Mutating an antibody Fv against a bacterial rhodanese domain-containing protein

The surface covered by this binder was mostly helical, with some adjoining loop, and it mixed arginines and glutamates with a tryptophan and a methionine. It belonged to a bacterial rhodanese domain-containing protein. All structures and effects on binding described here came from computation, and none was measured.

Target sequence: MYEITPAEAKARLEAGEAKLIDVRERVEWETARIEGSELVPMGDLRQELQRLEALAEESLLVIVCHHGVRSLRVVNWLRSQGVDNCVSMAGGIERWSTQVDAAVPRY

Starting Fv: VH: QVQLQQSGAELMKPGASVKISCKATGYTFTDYYMEWVKQRPGHGLEWIGEIDPESGVPHYNEKFKGKATFTADKSSNTAYMQLSSLTSEDSAVYYCARELEEVGSGIGYWGQGTSVTVSS VL: DIKMTQSPSSMYASLGERVTITCKASQDVSKFVNWFQQKPGKSPKTLIYRASKLADGVPSRFSGSGSGQDYSLTISSLEYEDMGIYYCLQNYNYPWTFGSGTKLEIK

Co-folded model of the target and the binder:
């Protein structure tokens, strides 16, 4: 299972079972973000791999981007590196805004 | 098939500016960073920087800040690099490039190059 | 900036010979190393990514290895079409930096 819906991601986050990792750029994150998300831009992932592996041992990593395509690439990469406890949020921030929390702006 | 088609050769005078285009086809333009690379005869290859076409955010090699400016036009799937205040040191072949499909793969696909010649 | 010290700067080898080109990084680059081949008048062609992974369409006589600071490109049996200039690149940390190149000539 490589993807999770925004609704299921919300449930897992509220239960304390998951951590959100946002792989967009800082300006995008400052414009619109899911509360509690951690920003790790794609260009920084190489340096963050060991830390993300450690986080994944304790919680499901939910990787998010704008539309769910970049985040799915990130999940495929993380799993190829042995970090298996990760999923991409399908539809990204866009789908989160339309289906889960309208207070998160669309852009 | 991923293709990066660059604009043609430029003959420029010192002090001028030039804008090089890189049109992307065969993939979703906003899904990958675009890299820019300089090759000057006898000086090898230099990474100028990159741009995220989705957000428009550039990352410059500090050496090229103030010299190079990156933009991306999502409606035409085209990335641009502008070089300002041209000198003879800017005479080079400039490449746009993109990573392979795997995250962190560096540079996988190269444009054909754009020659810029700066003469007095 | 991470310096990539590439050696040799040029070399002369016979058809069928095993050829090795090296790059030493000024710090650990965690296998984020590309190798490129460039023929006169042509764009560089990517041979190897992530230190040891062969790009699609590249002949199996090319291989990459290394870890930490020390990386190499090997051509197991030199062919005439392998003449050109070879470059390494680290893409671990900004700014990305290239080696100075190795010109490979055939006797």
């Amino acid at each position: 299972m490589y993807e999770i819906t925004p609704a299921e991601a919300k449930a897992r986050l509220e239960a304390g079972e998951a951590k959100l990792i946002d792989v967009r750029e800082r300006v995008e994150w400052e414009t619109a973000r899911i509360e509690g998300s951690e920003l790790v831009p794609m260009g920084d992932l190489r340096q963050e791999l060991q830390r993300l592996e450690a986080l994944a041992e304790e919680s499901l990593l939910v990787i998010v981007c704008h539309h769910g395509v970049r985040s799915l690439r990130v999940v495929n990469w993380l799993r190829s590196q042995g970090v298996d406890n990760c999923v991409s949020m399908a539809g990204g921030i866009e789908r989160w805004s339309t289906q889960v929390d309208a207070a998160v702006p669309r852009y | 098939q991923v293709q990066l088609q660059q604009s043609g050769a430029e003959l420029m005078k010192p002090g001028a500016s030039v804008k090089i285009s890189c049109k992307a086809t065969g993939y979703t333009f906003t899904d990958y960073y675009m890299e820019w690379v300089k090759q000057r005869p006898g000086h090898g290859l230099e990474w100028i920087g990159e741009i995220d076409p989705e957000s428009g955010v550039p990352h410059y090699n500090e050496k090229f800040k103030g010299k190079a400016t990156f933009t991306a036009d999502k409606s035409s799937n085209t990335a641009y690099m502008q070089l300002s205040s041209l000198t003879s040191e800017d005479s080079a072949v400039y490449y746009c490039a993109r990573e392979l499909e795997e995250v962190g793969s560096g540079i996988g696909y190269w444009g054909q190059g754009t020659s810029v010649t700066v003469s007095s | 900036d991470i310096k990539m010290t590439q050696s040799p700067s040029s070399m002369y080898a016979s058809l069928g010979e095993r050829v090795t080109i090296t790059c030493k990084a000024s710090q650990d680059v965690s296998k984020f190393v590309n190798w490129f081949q460039q023929k006169p008048g042509k764009s560089p062609k990517t041979l190897i990514y992530r230190a040891s992974k062969l790009a699609d369409g590249v002949p199996s006589r090319f291989s990459g290895s290394g870890s930490g600071q020390d990386y190499s490109l090997t051509i197991s049996s030199l062919e005439y079409e392998d003449m050109g200039i070879y470059y390494c690149l680290q893409n671990y940390n900004y700014p990305w930096t290239f080696g100075s190149g190795t010109k490979l000539e055939i006797k």

Binder residues carry the prefix HC (heavy chain) or LC (light chain), and residues without a prefix are the target's. Numbering runs sequentially along each chain, without an antibody numbering scheme. Each mutant was compared with the parent sequence, meaning the best design up to that point.

1. In the HC Y32E, HC S55P mutant, the predicted hold on the target was far weaker. HC Y32 in CDR-H1 had packed against R73, and HC S55 in CDR-H2 against E25 and E28. The mutant could not be placed on the target with confidence. Either the lost ring or proline's backbone constraint could have been responsible, and the parent sequence was kept.

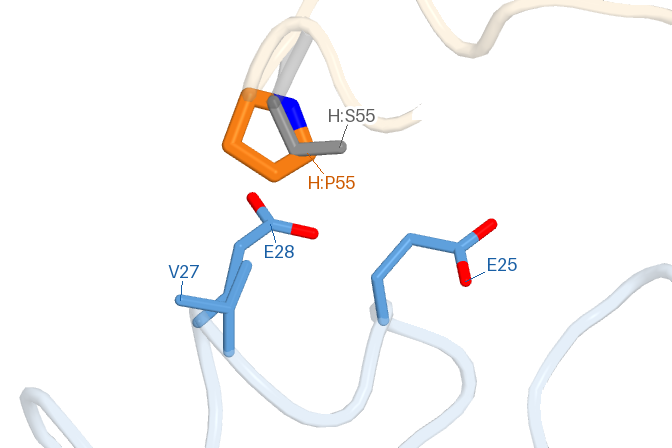
HC S55P, laid onto the parent's pose, near target E25, V27 and E28, with the old side chain gray, the new one orange and target residues blue. Dashes in these pictures mark polar contacts in a single prediction; the text goes by what most predictions agree on, which may be fewer bonds.

2. The mutation HC L100E brought a decline in predicted binding and was dropped. Leucine and glutamate alike only grazed R73 from this CDR-H3 position, so the new charge found no salt bridge. HC V103 gained packing on M42, and the contacts did not explain the decline.

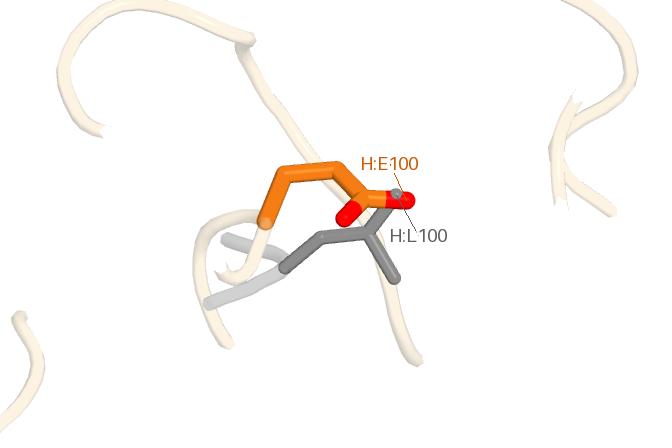
HC L100E, with no target residue near enough to be drawn.

3. With HC Y33H introduced, predicted affinity fell. The tyrosine in CDR-H1 had hydrogen-bonded to E25, whereas histidine hardly reached it. The shorter side chain probably could not stand in for the phenolic hydroxyl, so tyrosine stayed.

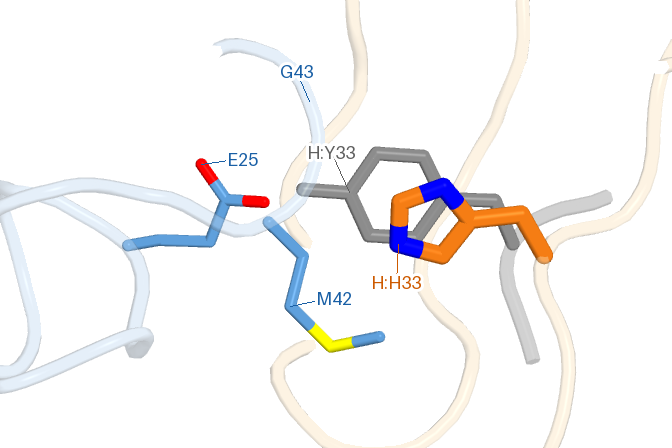
HC Y33H beside target E25, M42 and G43.

4. For HC E99Q, the computed verdict on binding was strongly unfavorable. HC E99 in CDR-H3 had formed a salt bridge with R73, and the mutant gave no reliable binding geometry. Glutamine is nearly the same size but neutral, which suggested that the charge itself mattered. Glutamate was retained.

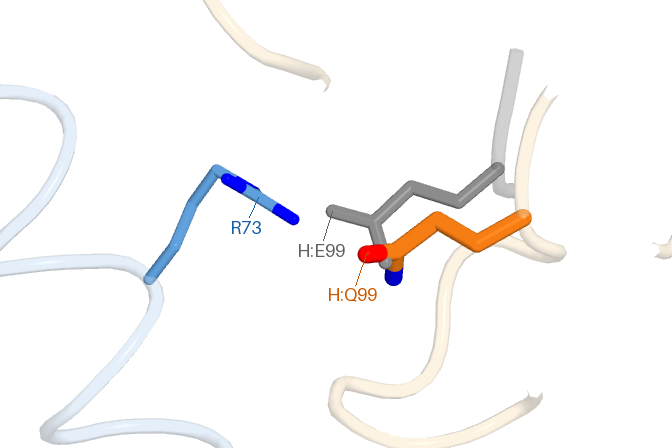
HC E99Q beside target R73.

5. When HC D52E entered the parent sequence, modelled binding declined, and the mutation was discarded. The CDR-H2 aspartate had made a salt bridge with R70 while lying close to the like charges of E25 and E28. Glutamate kept the bridge, still packed on E25 and remained near E28, but HC E54 lost its packing on R70. The extra methylene may have crowded this acidic cluster.

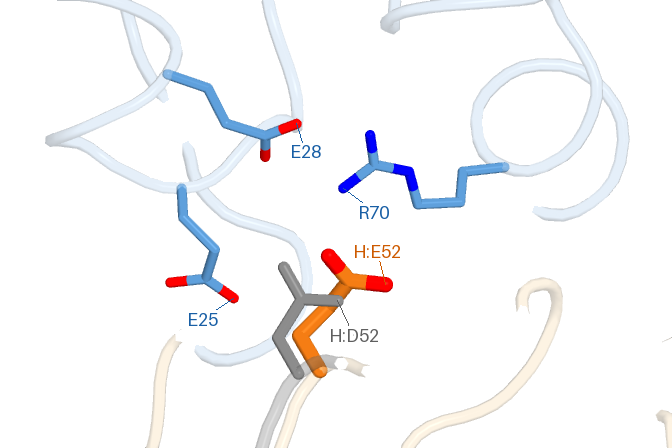
HC D52E among target E25, E28 and R70.

6. The HC Y33F mutant was predicted to hold the target far more weakly and was set aside. Without the hydroxyl, the hydrogen bond to E25 disappeared, and the ring packed on R70 instead. Taken with the histidine mutant, this suggested that an aromatic ring was insufficient without a donor that reached E25.

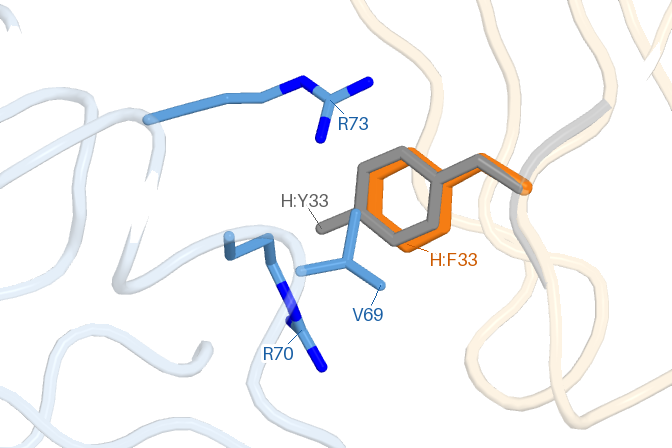
HC Y33F, with the old binder laid onto the new pose, near target V69, R70 and R73.

7. The mutation LC F32Y brought an improvement in predicted binding. Phenylalanine in CDR-L1 had packed against R46, and tyrosine kept that contact while adding a hydrogen bond to W77. The hydroxyl probably supplied a polar contact without disturbing the ring's fit against arginine. This mutant became the parent sequence.

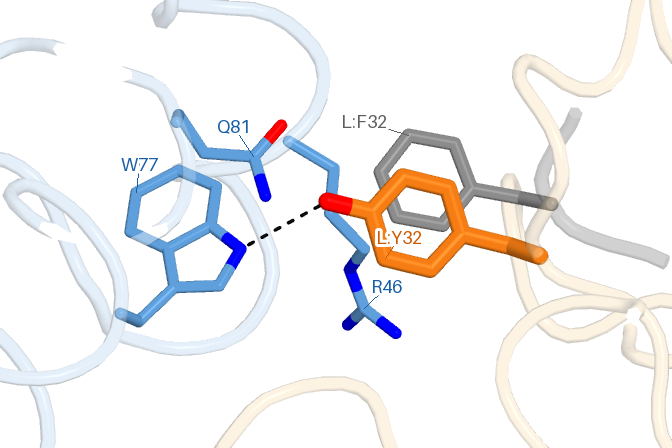
LC F32Y near target R46, W77 and Q81.

8. With LC N91H and LC N93K introduced together, predicted affinity rose. In CDR-L3, LC H91 kept the backbone hydrogen bond that asparagine had made to R46 and added further hydrogen bonding to that residue. LC K93 packed on Q47, which asparagine had only brushed. Either contact could have helped, and both mutations were carried forward.

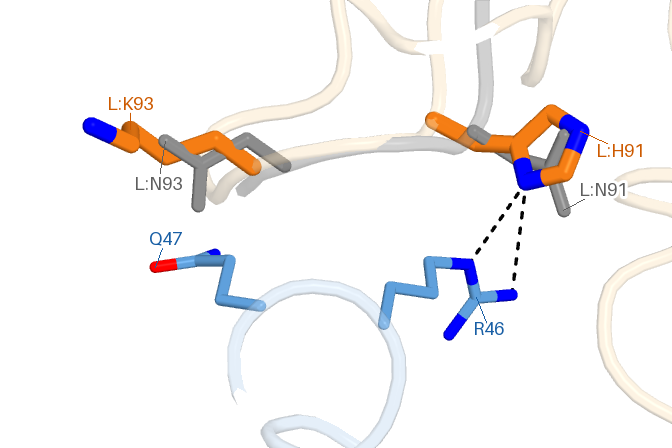
LC N91H and LC N93K beside target R46 and Q47.

9. For HC L100V, the computed verdict on binding was strongly unfavorable, so leucine stayed. Valine, like leucine, scarcely met R73. HC V103 gained packing on M42, but HC Y33 lost the packing on M42 that it had by then acquired, HC D52 no longer packed on E25, and LC R50 lost its hydrogen bond to Q81. Since glutamate had also fared worse here, leucine may have supported the shape of CDR-H3.

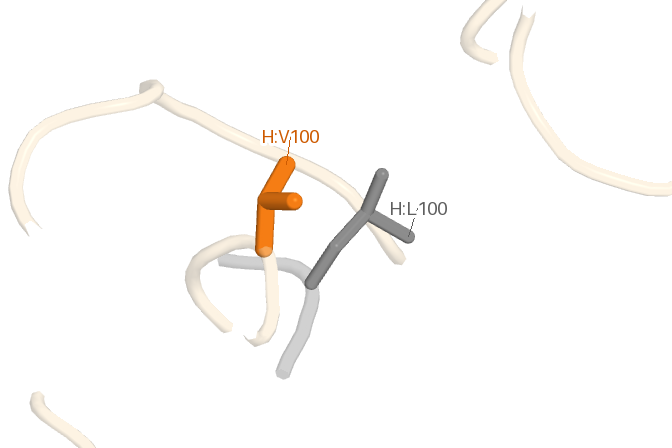
HC L100V, with no target residue within drawing distance.

10. When LC Y32E entered the parent sequence, modelled binding declined sharply, and tyrosine was kept. Glutamate still packed on R46 and even formed a salt bridge with it, while HC V57 gained contact with V27. However, the hydrogen bonds from LC H91 to R46 and LC R50 to Q81 were lost, as was HC Y33 packing on M42. A ring apparently organized this region better than a complementary charge did.

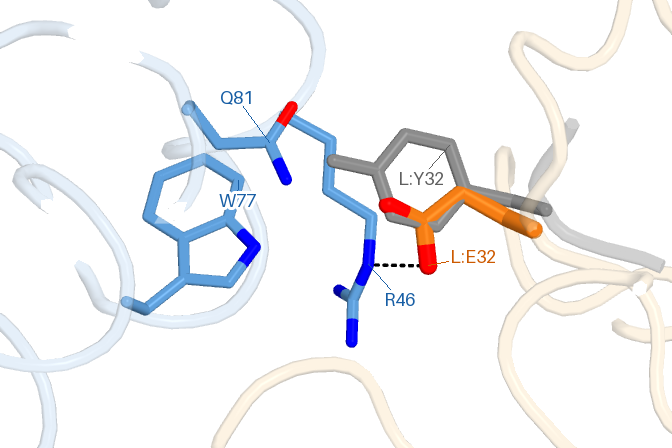
LC Y32E near target R46, W77 and Q81.

11. In the HC Y33I, HC S55G mutant, the predicted hold on the target was far weaker. HC Y33 had hydrogen-bonded to E25 and packed on M42, and HC S55 had rested against E28. No trustworthy model of the complex emerged. Isoleucine's lack of a donor fitted the earlier results, but glycine's flexibility might also have contributed. Neither mutation was kept.

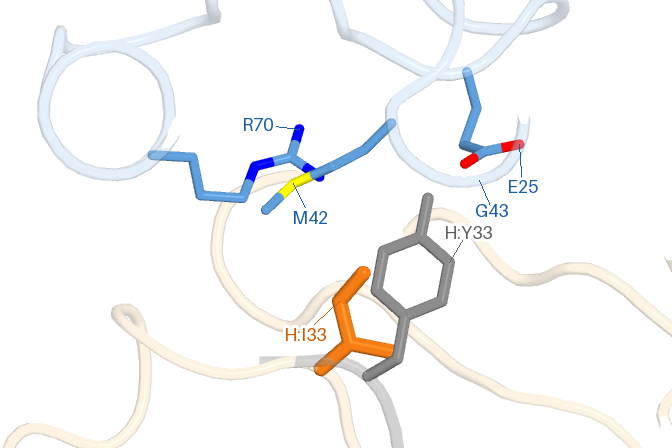
HC Y33I near target E25, M42, G43 and R70.

12. Combining LC R50K with LC Y92T brought a large decline in predicted binding, and both were dropped. Lysine in CDR-L2 lost the arginine's hydrogen bond to Q81 and only skimmed W77, S80 and Q81. Threonine in CDR-L3 gave up the tyrosine's packing on R46 and Q47 and its backbone hydrogen bond to Q47. HC V57 gained contact with V27, but both shortened side chains had withdrawn from the target, and their costs could not be separated.

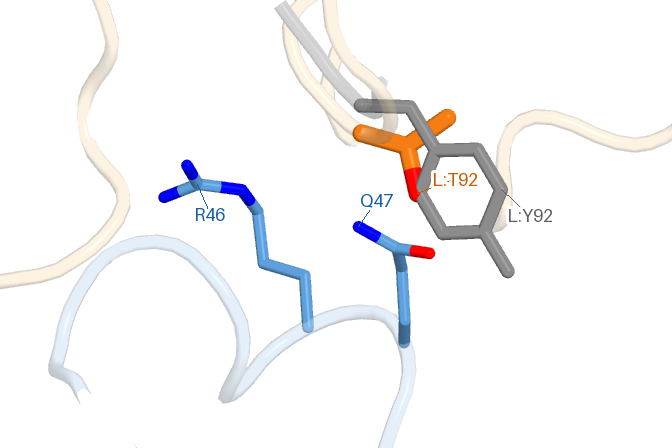
LC Y92T beside target R46 and Q47.

13. With HC Y33D introduced, predicted affinity fell steeply, and the parent sequence stood. Aspartate made no lasting target contact where tyrosine had engaged E25 and M42. HC H59 also lost its hydrogen bond to E25, though HC V57 gained packing on V27. A short acid could probably neither reach E25 nor suit its negative charge.

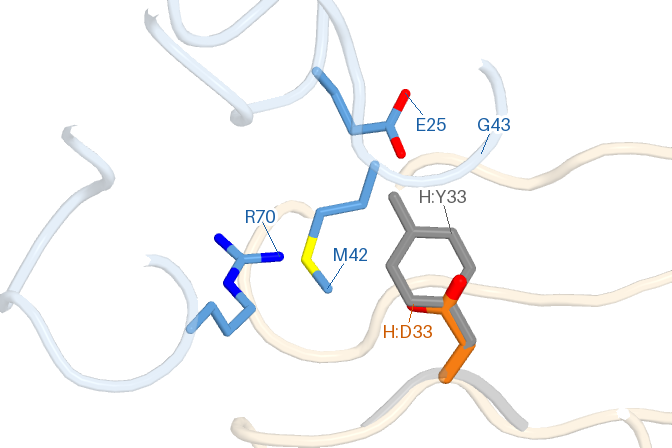
HC Y33D near target E25, M42, G43 and R70.

14. For LC Y92G, the computed verdict on binding was strongly unfavorable, and the mutation was discarded. Glycine lost the packing on R46 and Q47 and the backbone hydrogen bond to Q47. Hydrogen bonds from LC H91 to R46 and HC H59 to E25 also went, along with HC Y33 packing on M42. Consistent with the threonine mutant, the large ring seemed to steady contacts beyond its own.

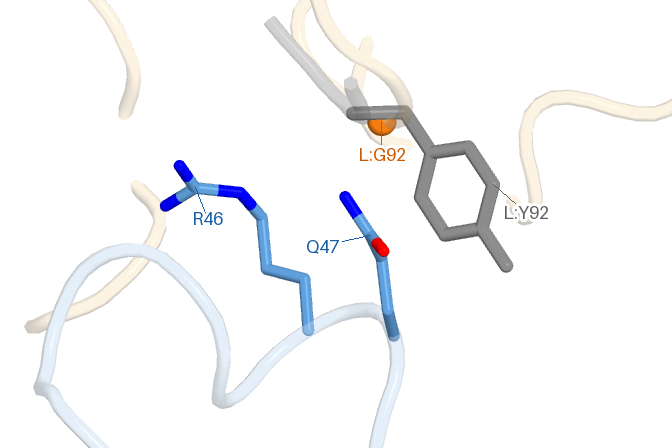
LC Y92G beside target R46 and Q47.

15. When HC G104L entered the parent sequence, modelled binding improved. Glycine in CDR-H3 had made only glancing contact with R46, whereas leucine packed against both R46 and W77. It probably filled vacant space between the indole and the arginine's aliphatic stem, outweighing the loss of HC D52 packing on E25. This mutant became the parent sequence.

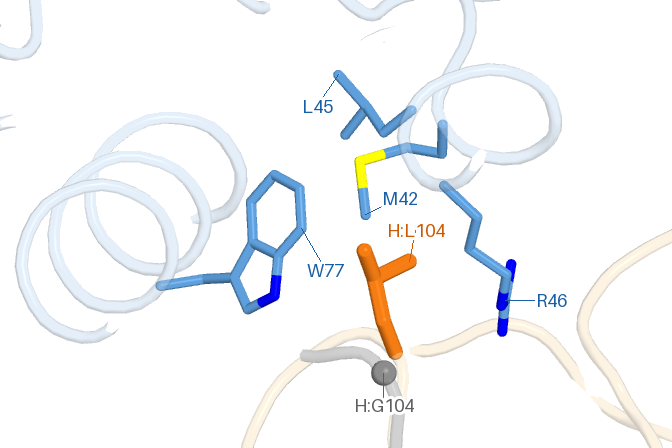
HC G104L among target M42, L45, R46 and W77.

16. In the LC Y94T mutant, the predicted hold on the target was essentially unchanged. The CDR-L3 tyrosine had packed on G43, while threonine made no persistent contact, and HC D52 regained packing on E25. The G43 contact was either minor or compensated, and the parent sequence was kept.

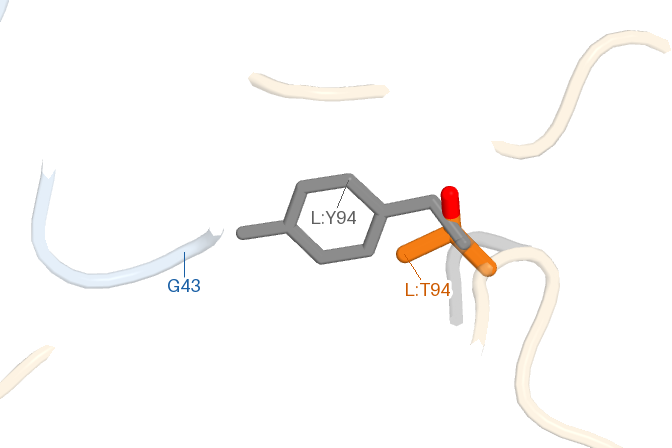
LC Y94T beside target G43.

The best design overall carried LC F32Y, LC N91H, LC N93K and HC G104L. It was predicted to bind far better than the starting Fv, with a confidently modelled interface. The LC Y32 hydrogen bond to W77 and the LC K93 packing on Q47 did not persist in its model, so those explanations remained tentative.

Final Fv: VH: QVQLQQSGAELMKPGASVKISCKATGYTFTDYYMEWVKQRPGHGLEWIGEIDPESGVPHYNEKFKGKATFTADKSSNTAYMQLSSLTSEDSAVYYCARELEEVLSGIGYWGQGTSVTVSS VL: DIKMTQSPSSMYASLGERVTITCKASQDVSKYVNWFQQKPGKSPKTLIYRASKLADGVPSRFSGSGSGQDYSLTISSLEYEDMGIYYCLQHYKYPWTFGSGTKLEIK

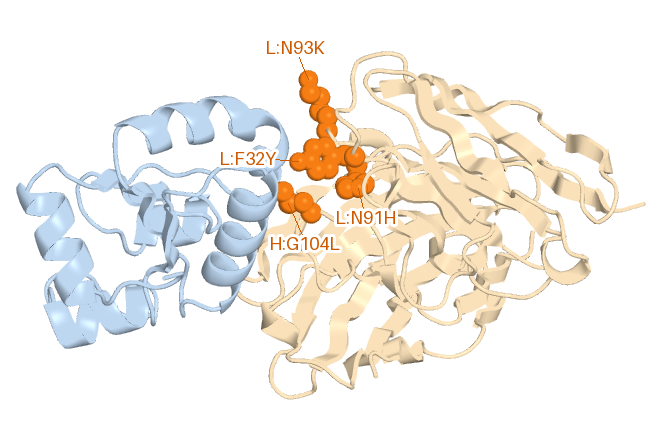
The final complex, with the target pale blue, the binder pale orange and side chains that differ from the start as orange spheres.

Around E25, R70 and R73, the predictions favored keeping precise polar pairings: a negative charge at HC 99 for R73, the shorter acid at HC 52 for R70, and tyrosine at HC 33, donating to E25 and packing on M42. Around R46, Q47 and W77, they favored substantial side chains: tyrosines at LC 32 and LC 92, leucine at HC 104, and LC H91 with LC K93, tested only as a pair. LC 94 tolerated a smaller residue, while support for HC Y32, HC S55 and LC R50 came only from double mutants.

The predictions argued against neutralizing HC E99, removing the HC Y33 hydroxyl, shrinking LC Y92, or replacing HC L100 with glutamate or valine despite its scant target contact. They also disfavored trading the LC 32 ring for an acid, even with a salt bridge to R46 on offer.